Side-chain changes in an antibody against a molybdopterin synthase subunit

The target is the sulfur carrier subunit of molybdopterin synthase from Bacteroidota. The site spans strand residues, neighbouring loops and the C-terminal tail, and the binder is an antibody Fv. All structures and changes in binding described here are computed, not measured.

Target sequence: MKINVIYFGMIAEAIGKNVETLQINSIQPNTDDLTTFFIQQYPVLKNKSFKIAVNQQMATNNTVINENDEIALLPPFAGG

Starting design: VH: EVKLEESGGGLVQPGGSMKLSCAASGFTFSKTTMDWVRQSPEKGLEWVAEIQSKASGYAIHYAESVKGRFTVSRDDSKSSVYLQMNSLRAEDTGIYYCSGDGFDYWGQGTLVTVSA VL: QVVLTQSPGIMSASPGEKVTITCSASSSLKAVYWFQQKPGTSPKLWIYSTYILASGVPARFRGSGSGTSYSLTISRMEAEDAATYYCQQRDSYPLTFGGGTKLEIK

The predicted pose of the binder on its target:
């Protein structure tokens, strides 16, 4: 599954990127699966708090993630 | 279910002191930044203070209008955040909200009235 | 500190009308956040980082802007949208809010 990722604030600074396109080997990832994937992809995120939005809306446990969706990683506080 | 509950508000004379409390549940309190925000008809919403998590060194910030008079603190074992308010002024009157996790969570607020 | 100036301070709109609320910053920002508040309730974070809607916020809401100029737009006003809206900046301490825009239904 291909996704388009946007990184905000301190998350973008920690990764050194503002945007990227990634491949995920999951057929129906939830937000916990994405969190695990991003920490594996960028170990610097292991000790950082961040929130996930899908297609310009904050995700919940019920959010469905589809091919070519826009995924945003946001810090939960100032700088974000 | 996330809950934040403020307490400790009431009527106080100018120059007095008051301590507000905020009890939290339903999230990992020790990993979140906590803020105090107040509201009055004259000034609307005004950010007051912030205390960050242990992982962020418990960093603290204050609005200039309260610096030196207010002290924010937290007790992670009680999932609670506090605001000690000293040298209170009429302009400190308002509803004081506890807010958490980047302003995602809000309590119901507690009213502080500073009046002679 | 960064001063946020909201316009208008108060406005009315009929059902179905397009509504635009503005937030001007005294210095350039990376983003603003929008809050909705109804009488007798706490503020709710409504729009994150200029344009990302909070969970459960209807798609008729939109955030936009950059630099010193930001907007919250409702494409078609509904009665439930009547509330006071505040913008907030988090680029620098102290964190600051706009003065609010009270949106009423006609």
């Amino acid at each position: 599954m291909k996704i388009n990722v946007i990184y905000f604030g301190m998350i973008a600074e920690a990764i050194g990127k503002n945007v990227e396109t990634l491949q995920i080997n999951s057929i129906q990832p939830n937000t916990d699966d994405l969190t695990t994937f991003f920490i594996q992809q960028y170990p610097v995120l292991k000790n950082k708090s961040f929130k996930i939005a899908v297609n310009q809306q904050m995700a919940t446990n019920n959010t469905v993630i589809n091919e070519n969706d826009e995924i945003a990683l946001l810090p939960p506080f100032a700088g974000g | 279910e996330v809950k934040l509950e403020e307490s400790g508000g009431g009527l106080v004379q100018p120059g007095g002191s008051m301590k507000l409390s905020c009890a939290a549940s339903g999230f990992t309190f020790s990993k979140t930044t906590m803020d105090w925000v107040r509201q009055s008809p004259e000034k609307g919403l005004e950010w007051v203070a912030e205390i960050q998590s242990k992982a962020s060194g418990y960093a603290i910030h204050y609005a200039e209008s309260v610096k030196g008079r207010f002290t924010v603190s937290r007790d992670d074992s009680k999932s609670s955040v506090y605001l000690q308010m000293n040298s209170l002024r009429a302009e400190d009157t308002g509803i004081y909200y506890c807010s958490g996790d980047g302003f995602d969570y809000w309590g119901q607020g507690t009213l502080v009235t500073v009046s002679a | 500190q960064v001063v946020l100036t909201q316009s208008p301070g108060i406005m009315s709109a009929s059902p179905g009308e397009k509504v635009t609320i503005t937030c001007s910053a005294s210095s350039s920002l990376k983003a603003v956040y929008w809050f909705q508040q109804k009488p007798g309730t706490s503020p709710k974070l409504w729009i994150y980082s200029t344009y990302i809607l909070a969970s459960g916020v209807p798609a008729r809401f939109r955030g936009s802007g950059s630099g010193t100029s930001y907007s919250l737009t409702i494409s078609r006003m509904e009665a439930e949208d009547a509330a006071t809206y505040y913008c907030q900046q988090r680029d620098s301490y102290p964190l600051t809010f706009g003065g609010g825009t009270k949106l009423e239904i006609k």

Numbering is sequential along each chain. Antibody residues are marked heavy or light; all others belong to the target. Each step modifies the best design so far and is judged against it.

1. For the light Y51P and I52G variant, predicted affinity declines sharply. In CDR-L2, light Y51 originally rests against F8 and Q56, and light I52 against Q56, Q57 and M58. The variant cannot be placed reliably. Both changes remove packing surface and may distort the loop, but their effects are inseparable.

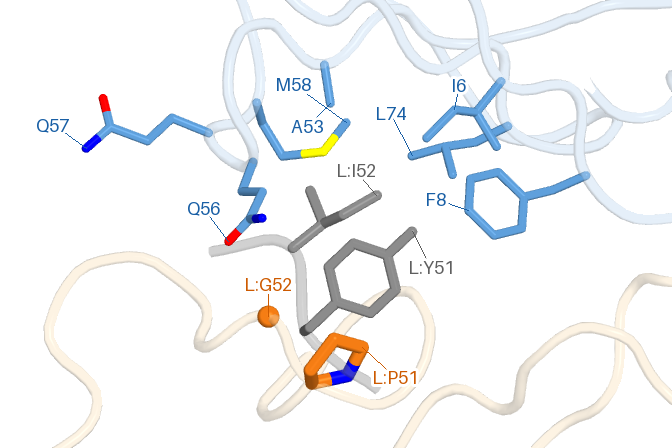
Light Y51P and I52G near F8, Q56 and M58, with old side chains gray, new ones orange and target residues blue. Here and below, any dashes link polar atoms that lie close in one sampled model; some don't hold up in repeat predictions, and the text doesn't count them.

2. Heavy T33I, in CDR-H1, has essentially no predicted effect on affinity. Isoleucine lies against F77 as threonine does, while light R90 loses contact with A78. Extra hydrophobicity seems to offer little here, and threonine stays.

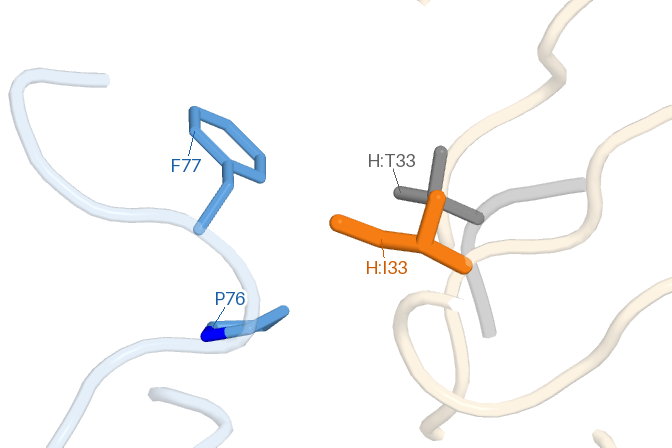
Heavy T33I beside P76 and F77.

3. With heavy D101W and light Y33F, binding is predicted to improve. In CDR-H3, the aspartate's salt bridge and backbone hydrogen bond to K51 give way to tryptophan packing against S49, F50, K51 and P76. Light 33, in CDR-L1, has no persistent contact before or after. A broad ring may suit this patch better than a charge, though credit belongs to the pair. Both are carried forward.

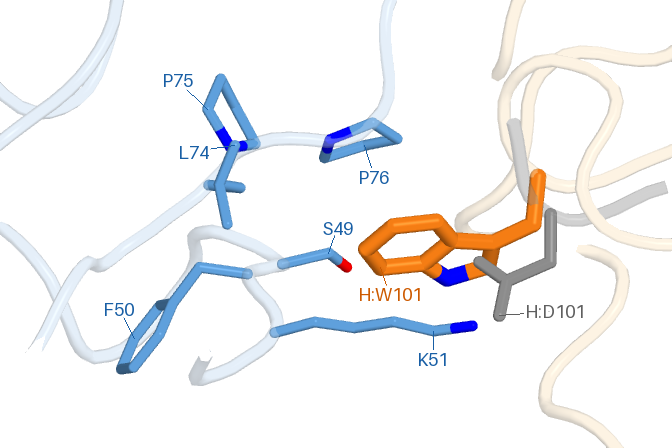
Heavy D101W among S49, F50, K51 and P76.

4. For light L53H, S55W and Y93N, computed affinity falls steeply. Light H53 preserves the backbone hydrogen bonds to Q56 and M58, but light W55 trades serine's bond to the M58 backbone for contact with T60. Light A54 and V57 also lose their bonds to Q57, while light 93 makes no lasting contact either way. Disruption of this polar network plausibly contributes.

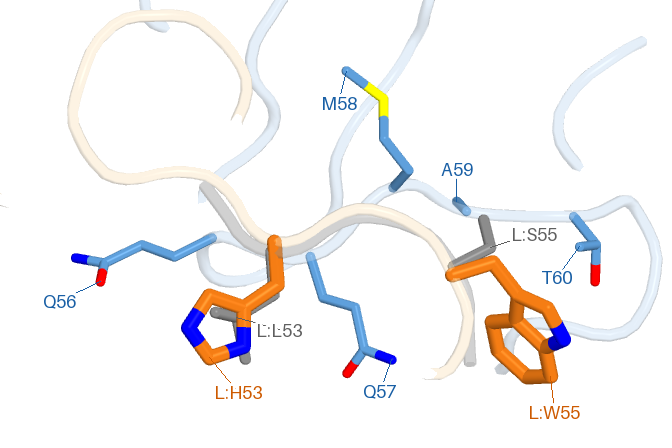
Light L53H and S55W along Q56 to T60.

5. Light Y51S brings a predicted loss of affinity. The tyrosine lies against Q56, whereas serine only grazes it, suggesting that this position needs a side chain large enough to cover the glutamine.

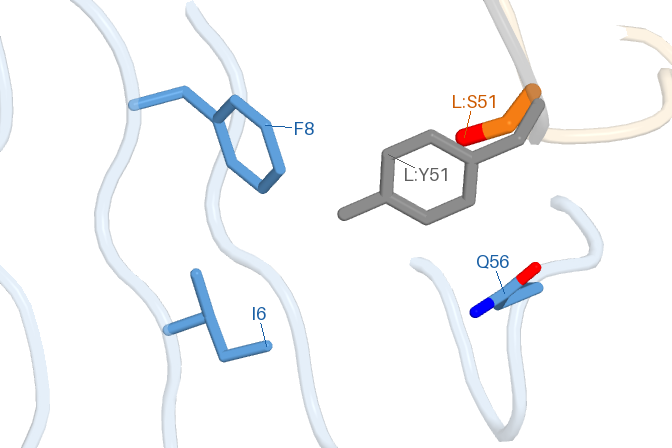
Light Y51S near F8 and Q56.

6. With heavy W101Q and Y105E, modelled binding worsens greatly. These CDR-H3 changes remove the ring covering S49, F50, K51 and P76 and the tyrosine that hydrogen-bonds to K51. No dependable pose emerges. Glutamate could in principle pair with the lysine, but that prospect apparently cannot offset losing both aromatics.

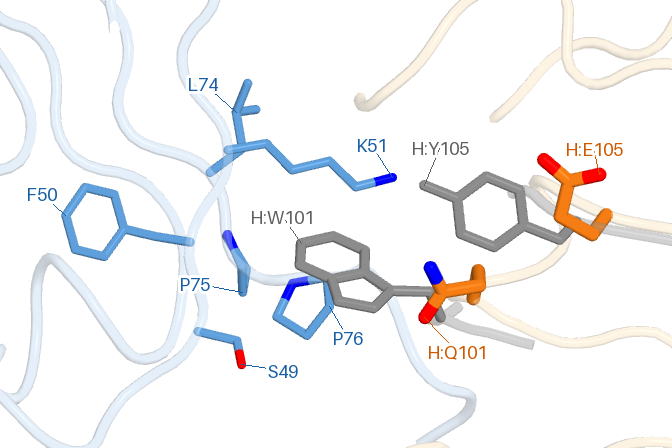
Heavy W101Q and Y105E around F50, K51 and P76.

7. For heavy D104E, predicted affinity improves. Both acids form a CDR-H3 salt bridge with K51, and light R90 gains a hydrogen bond to the F77 backbone. The longer side chain may allow a small adjustment of the interface in this design. Glutamate is retained.

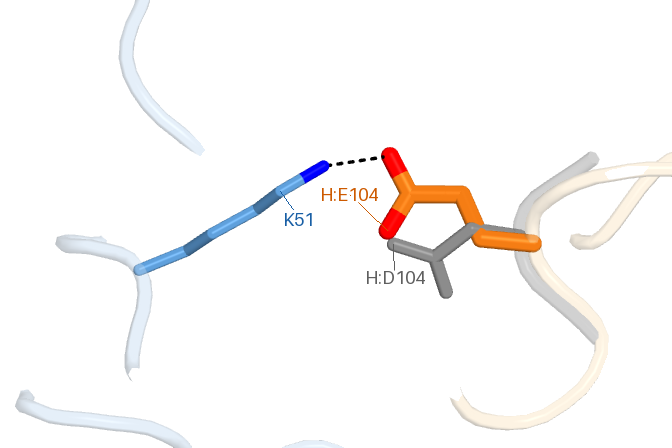
Heavy D104E facing K51.

8. The predicted outcome of the reversion light F33Y is a large loss of affinity. By now the phenylalanine sits against F77, and with tyrosine the complex is no longer modelled with confidence. The added hydroxyl may be poorly accommodated there, which suggests that light Y33F contributes in step 3.

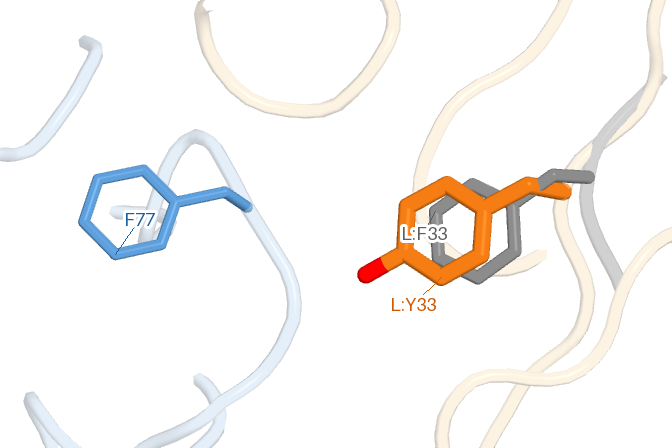
Light F33Y next to F77.

9. With heavy E50I, in CDR-H2, computed binding worsens. Glutamate and isoleucine both merely brush A78 and G79, so the contacts leave the loss unexplained.

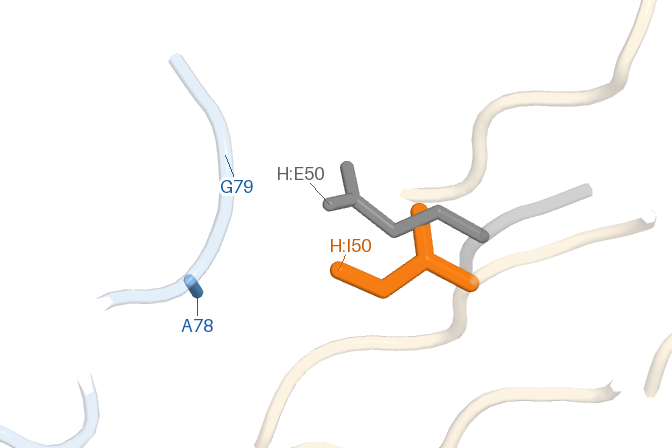
Heavy E50I near A78 and G79.

10. For light Y48I, R90N and Y93D, modelled affinity declines severely. Beforehand, framework residue light Y48 lies against M58 and L74. In CDR-L3, light R90 hydrogen-bonds to the backbone of F77 and G80, and light Y93 to that of G79. The variant has no reliable pose. Shorter side chains probably hold these surfaces less well, although no single change can be blamed.

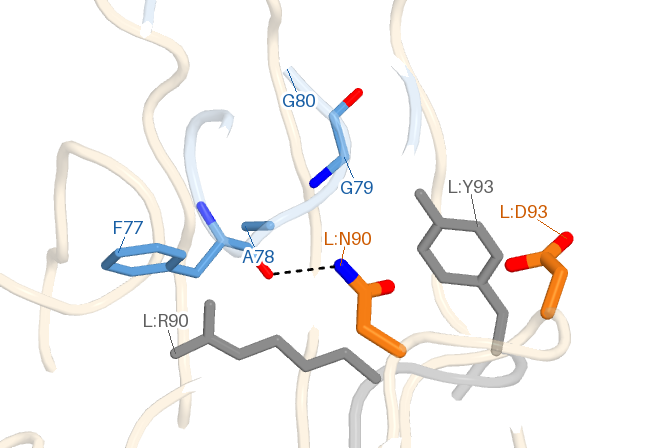
Light R90N and Y93D along the tail from F77 to G80.

11. Heavy G102T with Y105W gives a large predicted loss of affinity. Where the CDR-H3 glycine makes only glancing contact, threonine meets P76, F77 and A78 and hydrogen-bonds to the F77 backbone. Heavy 105 scarcely reaches K51 in either form. Light D91 gains a backbone bond to G80 as light Y93 loses contact with it. The added contacts do not explain the result; strain from the extra bulk is one possibility.

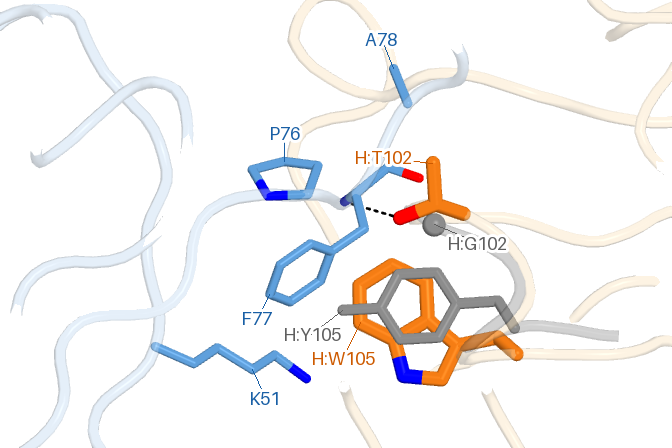
Heavy G102T and Y105W near K51, P76, F77 and A78.

12. With light I52L and Y93H, binding is predicted to worsen greatly. The isoleucine fits against Q56, Q57, M58 and L74, and the tyrosine covers G79 and G80. The variant's placement is uncertain. Leucine's different branching or histidine's smaller ring could each be responsible.

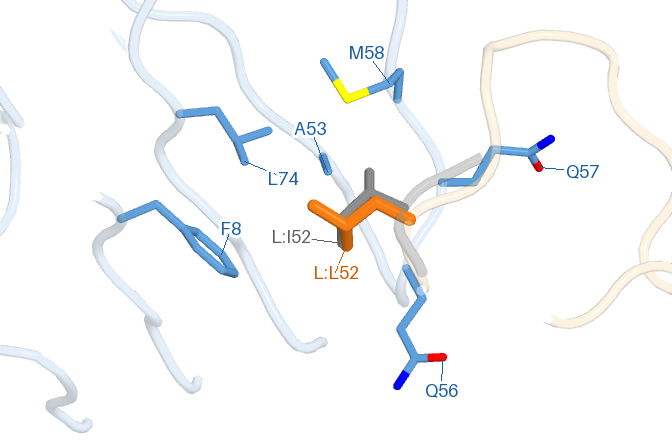
Light I52L among Q56, Q57, M58 and L74.

13. For light L95F, in CDR-L3, computed affinity declines. Phenylalanine presses against G79, which leucine hardly reaches, but light S49 loses contact with F8. The larger ring may shift the binder at the expense of packing elsewhere.

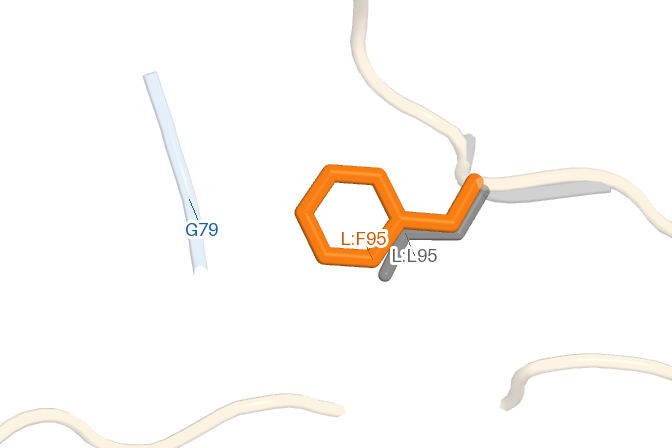
Light L95F beside G79.

14. Heavy E104D with light S49N and A54L yields a predicted gain of affinity. The restored aspartate keeps the K51 salt bridge. In CDR-L2, light L54 retains its backbone bond to Q57 and adds packing against M58, while light N49 engages F8 and F77 less than serine does. Heavy W101 gains M58 contact and a hydrogen bond to S49, and heavy K31 bonds to the K46 backbone. Light Y51 loses F8, light I52 loses M58, and light Y93 loses its bond to G79. New packing around M58 may outweigh these losses, but no change is isolated. All three are kept.

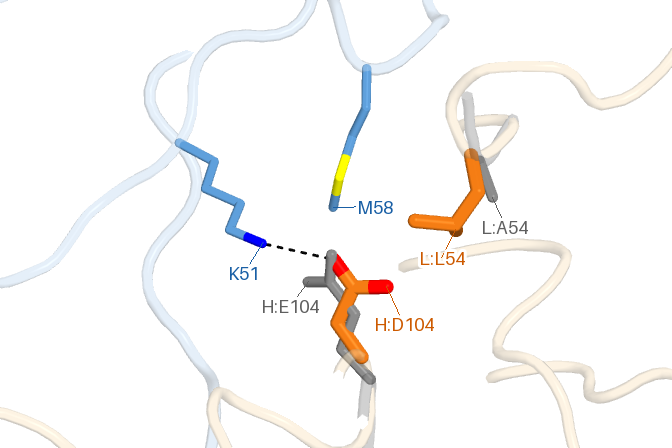
Light A54L and heavy E104D with M58 and K51.

15. With heavy G102Y and light I52M, modelled binding worsens sharply. The glycine just reaches P76, and the isoleucine is seated against F8, Q56, Q57 and L74. No trustworthy pose results. Tyrosine may crowd the tail, or flexible methionine may fit less well than isoleucine.

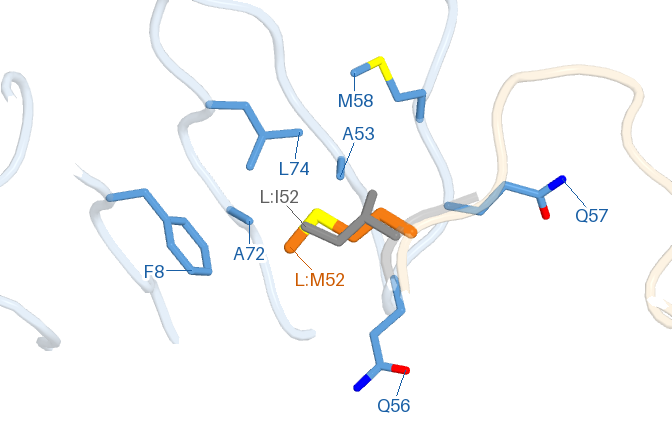
Light I52M among F8, Q56, Q57 and L74.

The best design overall comes from step 14. It differs from the start by heavy D101W and light Y33F, S49N and A54L, and is predicted to bind far better, with a confidently modelled interface.

Final design: VH: EVKLEESGGGLVQPGGSMKLSCAASGFTFSKTTMDWVRQSPEKGLEWVAEIQSKASGYAIHYAESVKGRFTVSRDDSKSSVYLQMNSLRAEDTGIYYCSGWGFDYWGQGTLVTVSA VL: QVVLTQSPGIMSASPGEKVTITCSASSSLKAVFWFQQKPGTSPKLWIYNTYILLSGVPARFRGSGSGTSYSLTISRMEAEDAATYYCQQRDSYPLTFGGGTKLEIK

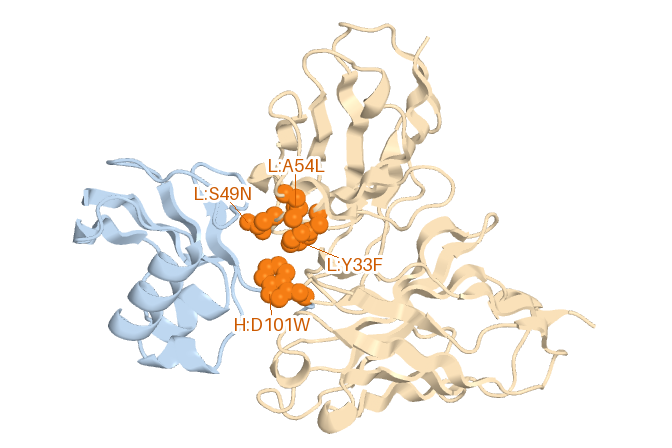
The final complex, with the target pale blue, the binder pale orange and side chains differing from the start as orange spheres.

Around K51, the predictions favor tryptophan at heavy 101, spanning F50, M58 and L74 to P76, together with tyrosine at heavy 105 and an acid at heavy 104, whose best length may depend on context. Along Q56 to M58, they favor light Y48, Y51 and I52 for packing, leucine at light 54, and intact hydrogen bonds from light 53, 54, 55 and 57. The tail is best served by phenylalanine at light 33 against F77, with light R90 and Y93 bonding to its backbone.

The clearest changes to avoid are tyrosine at light 33, serine at light 51, phenylalanine at light 95 and isoleucine at heavy 50. Every variant replacing heavy G102 or light I52 is also predicted to bind far worse, although each carries another change. Near the tail, added contact alone is no assurance of better predicted binding.